# Reading a nanobody interface on a PemK/MazF family toxin

Target sequence: MRVIQGEIWLADLGDPTGREQGFRRPVLVVSNDGFNTATPVKIVVPLTTTNRGWDNHISVSCDGTGLEKPSWAMVEHVRSVSAQRFTRRIGIAPDEVVREIIDWLTDAL

Starting nanobody (VHH): DVQLVESGGGLVQPGGSLRLSCAASESISRSFYMAWYRQGPGEQRELVAVIILPTNTHYADSVKGRFTISRDNAKNMVYLLMSNLRPEDTAVYYCNRGNEDPWGQGTQVTVSS

In silico complex, binder last:
């Protein structure tokens, strides 16, 4: 399955312990295409429809992205996710939004 | 471009341990993730481990529980601690962020009786 940087997928973010039901949530792929091609996992940032007003929650418009509602990328929850957990491709975010998210990730280090 | 130099490989018996090092020519604190890959004879390069923002990690199933990835941003170093090594771990090991940086020469790990 081919996954490219900036794509938005619906993913099952279940607890690896197996004790909690996973939550299906849109995720935005932030790993580069070299990584995505070479690995079964992708590095993603989950999206929420709740605007908390935090600086590290980056706005992702529903216009042109395939999302049904305005959303925010929760940068602090960046994680790896197996592509097998991706259930449906929703769309793709603009490069400018992806760059902003990556800038926040690099600044957090 | 960041230059990456792998070291610490060698010949080891099954069950043995090695620690691989990856030295970066520039600060790796500007990368939110780093990874180790390996390539065995006649095989494609495969992911071994990735570390995302100081401590979030992921491992290939074949090495989970035996390998540990870590990073030291102050020293521009990424490490792979390998324990309980098996012959199938024999490969050239590389560090990278996917295909954005030039690949280094790698470091050869050979596990044989």
């Amino acid at each position: 399955m081919r996954v490219i940087q900036g794509e938005i997928w619906l993913a099952d973010l279940g607890d690896p312990t197996g004790r909690e039901q996973g939550f299906r949530r849109p995720v935005l792929v932030v790993s580069n295409d070299g990584f995505n091609t070479a690995t079964p996992v992708k590095i993603v940032v989950p999206l929420t429809t709740t605007n908390r007003g935090w600086d590290n929650h980056i706005s992702v418009s529903c216009d042109g992205t395939g999302l049904e509602k305005p959303s925010w990328a929760m940068v602090e929850h960046v994680r790896s996710v197996s592509a097998q957990r991706f259930t449906r491709r929703i769309g793709i975010a603009p490069d400018e939004v992806v760059r902003e998210i990556i800038d926040w990730l690099t600044d957090a280090l | 471009d960041v230059q990456l130099v792998e070291s610490g490989g060698g010949l080891v018996q099954p069950g043995g341990s090695l620690r691989l090092s990856c030295a970066a020519s520039e600060s790796i604190s500007r990368s939110f993730y780093m990874a180790w890959y390996r390539q065995g004879p006649g095989e494609q390069r495969e992911l071994v481990a990735v570390i995302i923002l100081p401590t979030n990690t992921h491992y290939a199933d074949s090495v989970k529980g035996r390998f540990t990835i870590s990073r030291d941003n102050a020293k521009n170093m990424v490490y792979l601690l390998m324990s309980n090594l098996r012959p199938e771990d024999t490969a050239v090991y590389y560090c990278n962020r996917g295909n954005e940086d030039p690949w280094g020469q790698g470091t050869q790990v050979t596990v044989s009786s």

The target is a type II toxin-antitoxin system PemK/MazF family toxin from Nonomuraea. The site is largely hydrophobic: target Phe35, Val41, Ile43 and Val78 adjoin Val30 and a helix bearing Ile102 and Leu105, while Asn32 and Asp107 offer polar groups.

All structures and outcomes here are computed, with no experiment behind them. Numbering is sequential along each chain, without an antibody scheme. Every substitution is in the binder, and the parent is the best design so far.

## 1. p.Leu53Tyr and p.His58Met

In the prediction, this pair appears to compromise binding severely. Parent Leu53 rests against target Val78 and Leu109, and His58 against target Val41 and Ser80. Tyrosine may be too bulky for the leucine's place, but the mutant has no reliable pose to check.

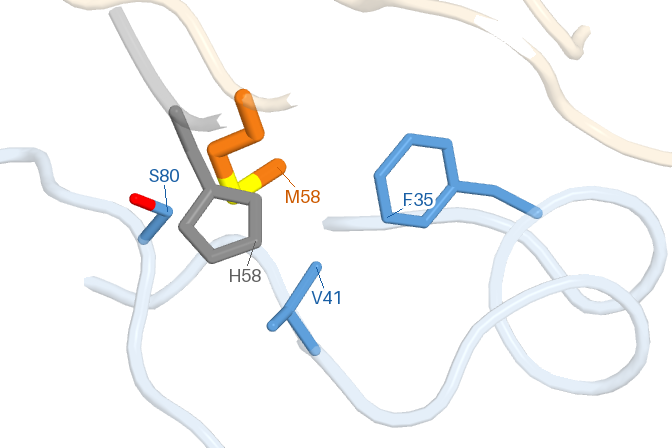
Substitution p.His58Met beside target Phe35, Val41 and Ser80, with the old side chain gray, the new one orange and the target blue. The close-ups each come from a single predicted structure, whose polar contacts are dashed; the discussion ignores those that don't recur across predictions.

## 2. p.Ile52Tyr and p.Gly98Leu

The predicted call is sharply reduced binding. Parent Ile52 nestles among target Ile43, Val78, Arg79 and Ser80, while Gly98 skims target Asn32, Gly34 and Phe35. Both replacements add bulk, so crowding is plausible, though their placement is uncertain.

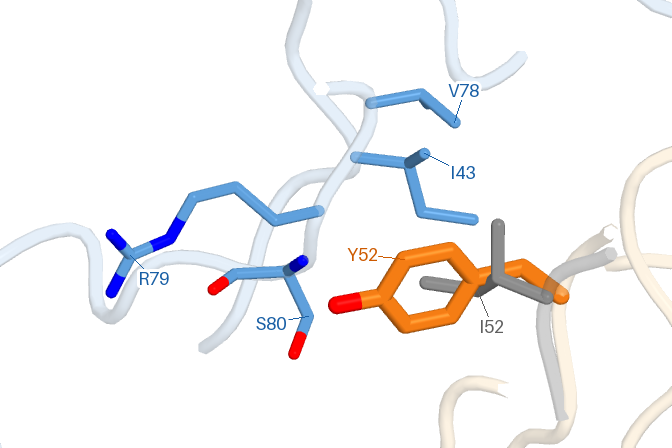
Substitution p.Ile52Tyr overlaid on the parent pose, with target Ile43, Val78, Arg79 and Ser80.

## 3. p.Ser29Glu, p.Phe32Asn and p.Asn99Gln

The model expects binding to fall steeply and cannot place this mutant confidently. In CDR1, parent Phe32 covers target Val30, Ile102 and Leu105. A small amide suits that greasy patch poorly, making it a likelier culprit than the two peripheral changes.

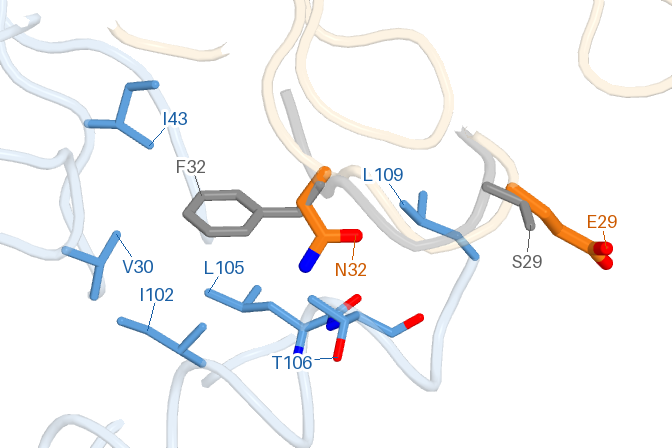
Substitutions p.Phe32Asn and p.Ser29Glu on the parent pose, with target Val30, Ile102, Leu105 and Thr106.

## 4. p.Arg30Thr, p.Tyr33Trp and p.His58Lys

Expect a large loss in modelled affinity. Parent Tyr33 lies against target Phe35 and Ile43 and hydrogen-bonds to target Asn32. Tryptophan may not fit there, and Lys58 would bring charge near target Val41. No dependable pose separates these possibilities.

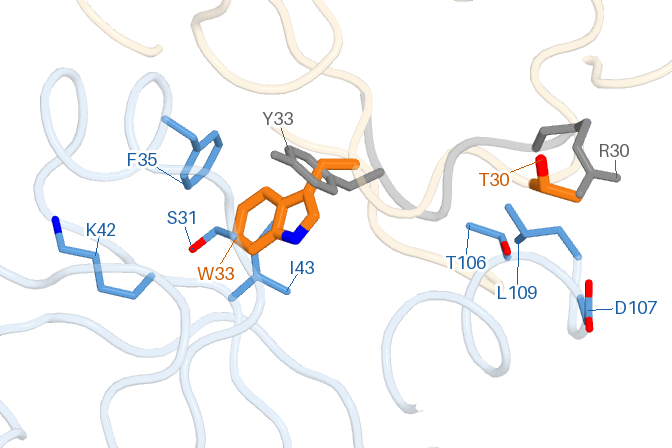
Substitutions p.Tyr33Trp and p.Arg30Thr on the parent pose, with target Phe35, Ile43, Thr106 and Asp107.

## 5. p.Ile28Trp, p.Ser29Val and p.Glu100His

This mutant is predicted to engage far more weakly than the parent. Of the original residues, only Glu100 makes substantial contact, with target Asn32. The new pose is unresolved, and the old contacts hardly explain so large a drop.

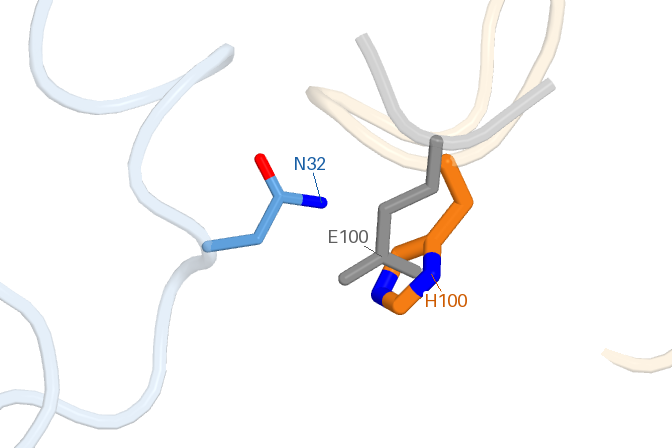
Substitution p.Glu100His on the parent pose, with target Asn32.

## 6. p.Arg30Phe and p.Glu100Gln

Against the parent, this mutant loses on predicted affinity. Parent Arg30 brushes target Thr106, Asp107 and Leu109. Phenylalanine removes a positive charge near that aspartate, and glutamine neutralizes the side chain beside target Asn32. Either could matter, but the new contacts are uncertain.

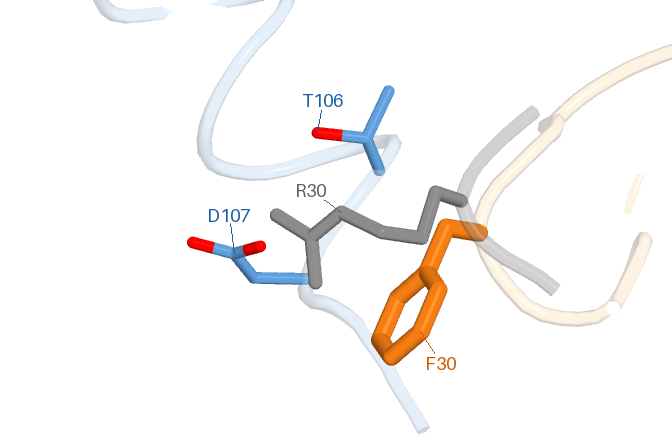
Substitution p.Arg30Phe with target Thr106 and Asp107.

## 7. p.Phe32Leu, p.Tyr33Trp and p.Asn56Ser

As modelled, these appear to compromise binding badly, leaving no trustworthy pose. Leucine may underfill the patch around target Ile102, tryptophan again enlarges position 33, and serine may be too short to keep binder Asn56's hydrogen bond to the target Val78 backbone.

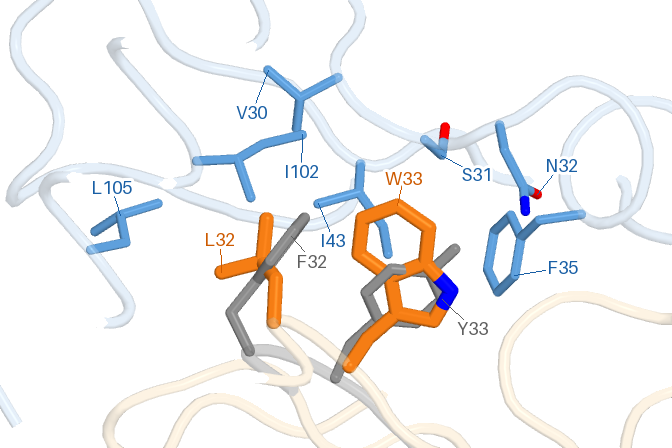
Substitutions p.Tyr33Trp and p.Phe32Leu with target Val30, Phe35, Ile43, Ile102 and Leu105.

## 8. p.Tyr33Phe, p.His58Tyr and p.Asn99Gly

The predicted call is enhanced binding, and all three substitutions carry forward. Binder Phe33 gives up the hydrogen bonds to target Asn32 but stays against target Phe35 and Ile43, suggesting that the ring matters more than the hydroxyl. Binder Tyr58 keeps target Val41 and loses Ser80.

Binder Gly99 only grazes target Gly34, but its neighbours gain: the Gly98 backbone hydrogen-bonds to target Asn32, and Glu100 meets target Gly34. Glycine's flexibility may let CDR3 settle closer, although no single substitution can take the credit.

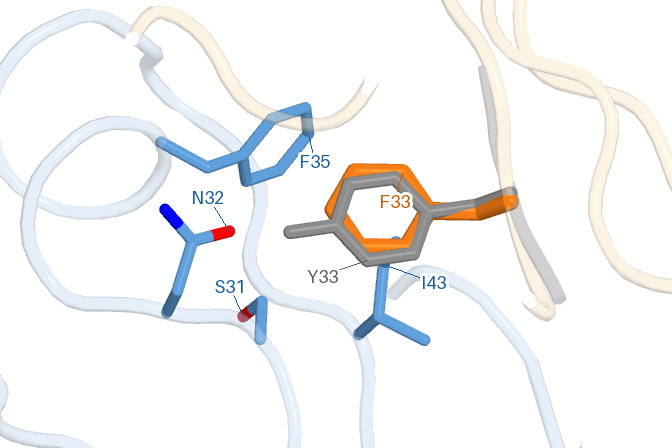
Substitution p.Tyr33Phe with target Ser31, Asn32, Phe35 and Ile43.

## 9. p.Ser31Asn, p.Phe33Tyr and p.Gly99Asn

The model expects binding to fall. Binder Tyr33 regains its hydrogen bonds to target Asn32, Asn99 bonds to the target Gly34 backbone, and position 31 still just brushes target Leu109. However, binder Gly98 loses its bond to target Asn32, and binder Arg30 loses the parent's packing with target Thr106 and salt bridge to Asp107. The local gains apparently cost more elsewhere.

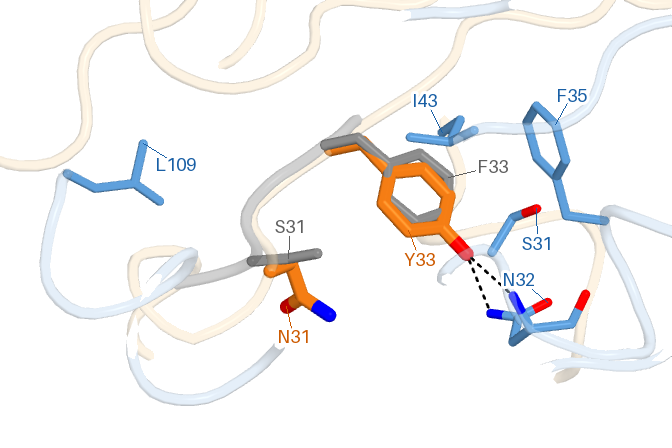
Substitutions p.Phe33Tyr and p.Ser31Asn with target Asn32, Phe35, Ile43 and Leu109.

## 10. p.Phe33Tyr, p.Tyr58Ile and p.Gly98Glu

Expect a heavy loss in computed affinity, with no settled pose. Parent Gly98 hydrogen-bonds through its backbone to target Asn32 and Phe35, a close approach that glutamate could obstruct. The mutant also restores the hydroxyl at 33 and removes the ring beside target Val41.

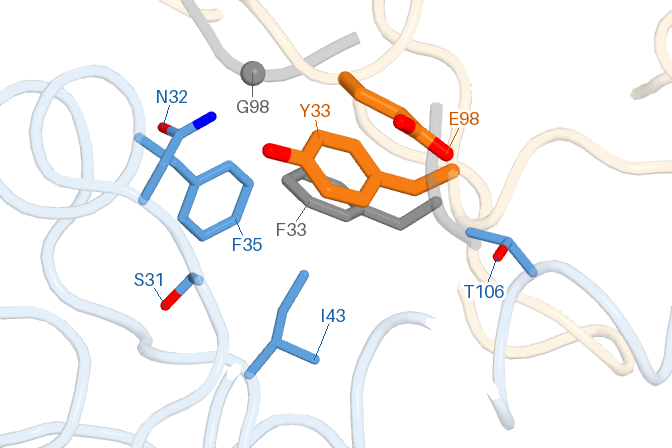
Substitutions p.Phe33Tyr and p.Gly98Glu with target Ser31, Asn32, Phe35 and Ile43.

## 11. p.Arg30Leu, p.Phe33Lys and p.Gly98Ala

Predicted engagement is much weaker than the parent's. The pose is unclear, but leucine cannot form the salt bridge to target Asp107, lysine would put charge against target Phe35 and Ile43, and even alanine may crowd CDR3's backbone contacts.

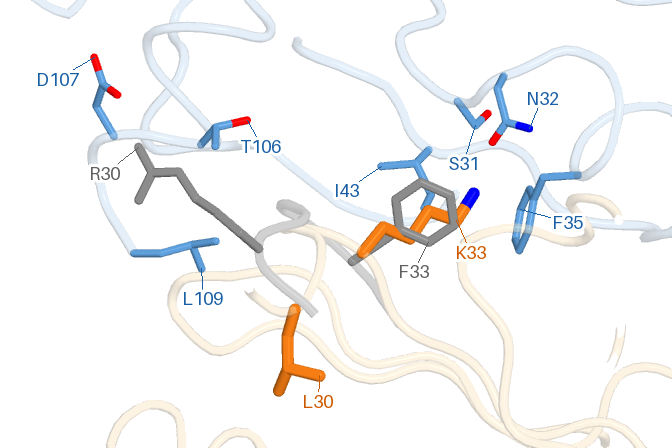
Substitutions p.Phe33Lys and p.Arg30Leu on the parent pose, with target Phe35, Ile43, Thr106 and Asp107.

## 12. p.Arg30Thr, p.Ser31Met and p.Phe33Met

This mutant loses to the parent on predicted affinity by a wide margin and cannot be placed reliably. Methionine is hydrophobic but lacks a flat ring to lay against target Phe35. Threonine also forfeits the salt bridge to target Asp107, so the cause is ambiguous.

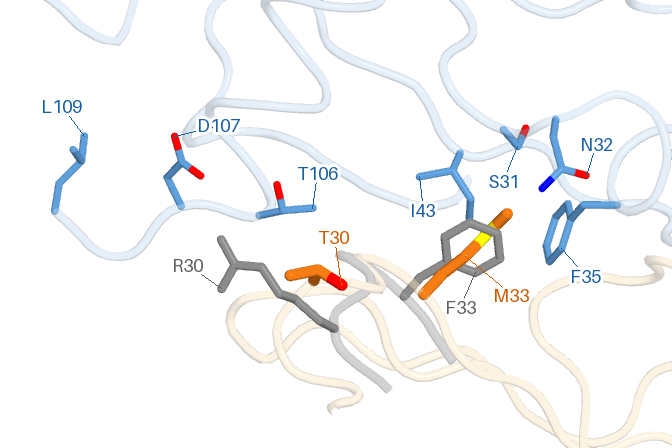
Substitutions p.Phe33Met and p.Arg30Thr with target Phe35, Ile43, Thr106 and Asp107.

## 13. p.Ser29Phe and p.Thr55Ser

In the calculation, this pair appears to weaken binding greatly. Neither parent residue touches the target consistently, and the mutant's pose is uncertain, so contacts do not explain the result.

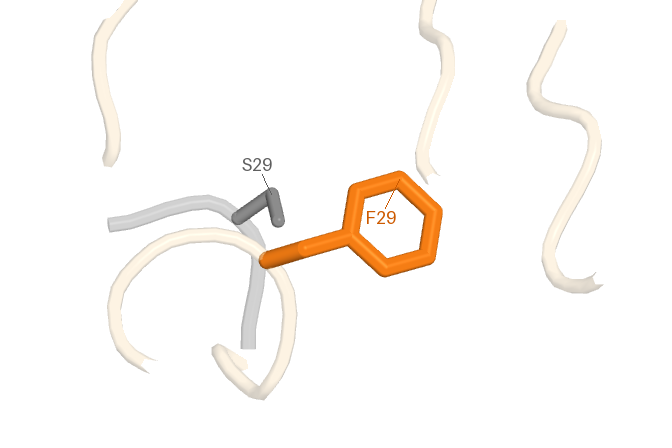
Substitution p.Ser29Phe, with no target residue near enough to draw.

## 14. p.Ser31Tyr and p.Ile52Glu

The predicted call is greatly reduced binding, without a credible pose. Glutamate would bury a charge where parent Ile52 meets target Ile43 and Val78, probably a costly exchange despite nearby target Arg79. Added bulk near target Leu109 from binder Tyr31 may contribute.

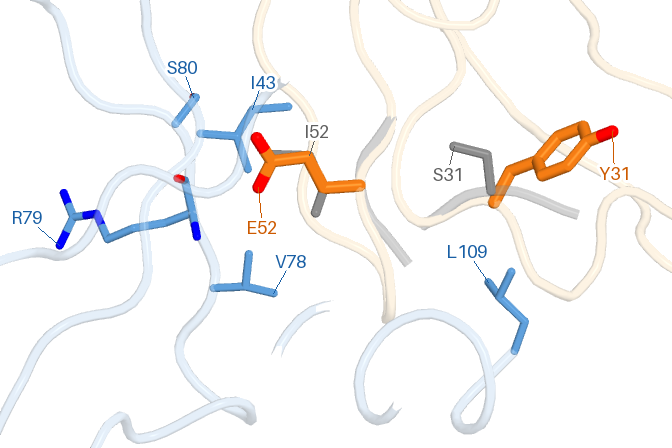
Substitutions p.Ile52Glu and p.Ser31Tyr on the parent pose, with target Ile43, Val78, Arg79 and Leu109.

## 15. p.Ser29Phe and p.Pro54Lys

The model expects binding to rise substantially, and this mutant becomes the parent. Neither position had a steady contact before, and both now lightly touch target Leu109, too little to explain the gain. Replacing proline might relax CDR2. Since mutant 13 also carries Phe29, the accompanying substitution seems to matter, but Lys54 is not tested alone.

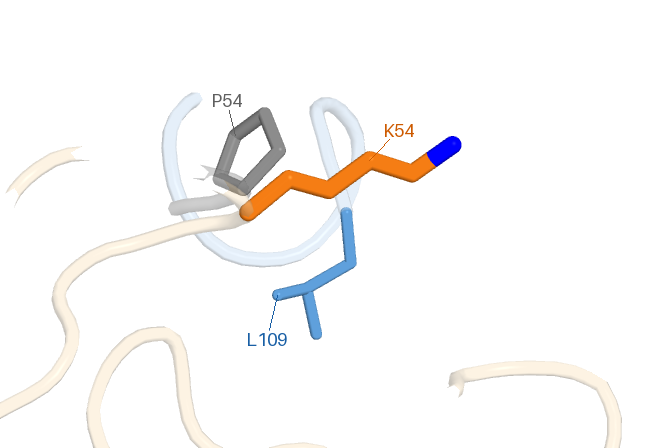
Substitution p.Pro54Lys with target Leu109.

## 16. p.Phe32Tyr, p.Leu53Tyr and p.Glu100Tyr

Expect a steep loss in predicted affinity. Parent Phe32 faces hydrophobic residues, Leu53 now sits against target Val78, Leu105 and Ala108, and Glu100 hydrogen-bonds to target Asn32. Tyrosines could bury unpaired hydroxyls or overfill these spaces, though no firm pose confirms it.

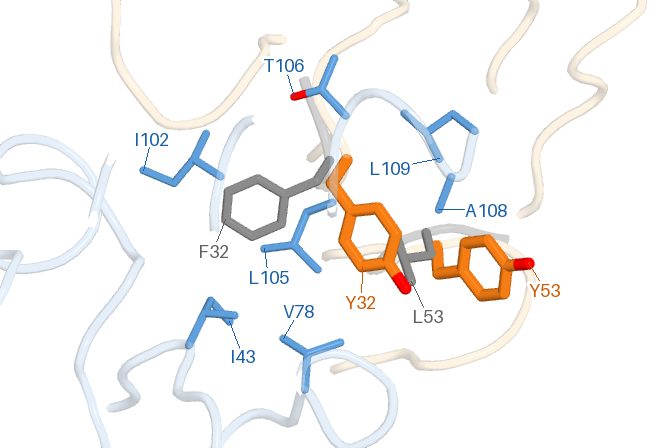
Substitutions p.Phe32Tyr and p.Leu53Tyr with target Val78, Ile102, Leu105 and Ala108.

## 17. p.Ile52Pro, p.Tyr58Arg and p.Glu100Asp

This mutant is modelled as engaging far less strongly than the parent, and its placement is doubtful. Proline could distort CDR2 against target Ile43 and Val78, arginine brings charge to target Val41, and aspartate may fall short of target Asn32.

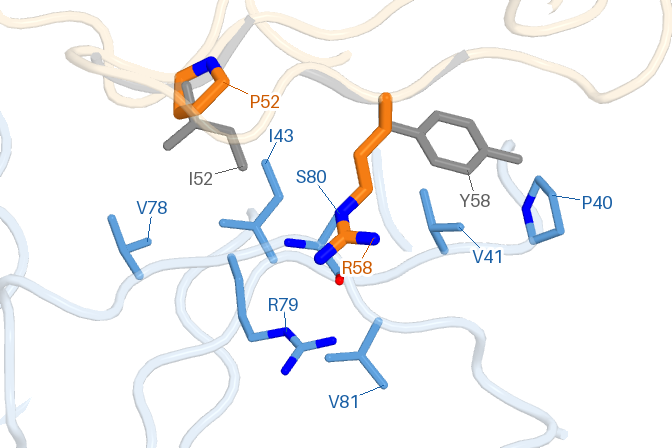
Substitutions p.Ile52Pro and p.Tyr58Arg on the parent pose, with target Val41, Ile43, Val78 and Ser80.

## What this target wants

The best design is mutant 15: DVQLVESGGGLVQPGGSLRLSCAASESIFRSFFMAWYRQGPGEQRELVAVIILKTNTYYADSVKGRFTISRDNAKNMVYLLMSNLRPEDTAVYYCNRGGEDPWGQGTQVTVSS

It carries p.Ser29Phe, p.Tyr33Phe, p.Pro54Lys, p.His58Tyr and p.Asn99Gly. Its predicted binding is far better than the starting nanobody's, with moderate confidence in the interface.

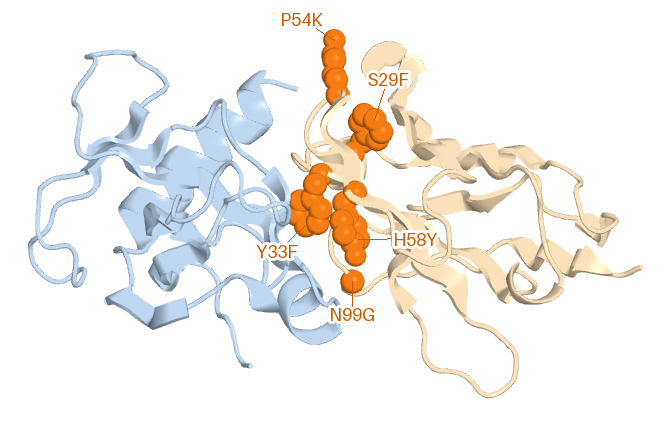
The final complex, with the target pale blue, the binder pale orange and side chains that differ from the start as orange spheres.

The predictions favor a closely fitted hydrophobic core. Binder Phe32 covers target Val30, Ile102 and Leu105, binder Phe33 meets target Phe35 and Ile43, and the aliphatic binder Ile52 and Leu53 share target Val78. Binder Leu47 and Val50 add packing at target Phe35, as binder Tyr58 does at target Val41.

Around that core, they favor specific polar partners: binder Arg30 for target Asp107, binder Asn56 for the target Val78 backbone, and binder Glu100 for target Asn32. Glycines at binder 98 and 99 seem to let the CDR3 backbone bond directly. Binder Phe29 and Lys54 are favored together, for unclear reasons.

The predictions disfavor charge, hydroxyls or extra bulk at binder 32, 33, 52 and 53, any of the side chains tried at 98, and removal of Arg30. Every mutant combines substitutions, so these preferences for individual positions remain inferences.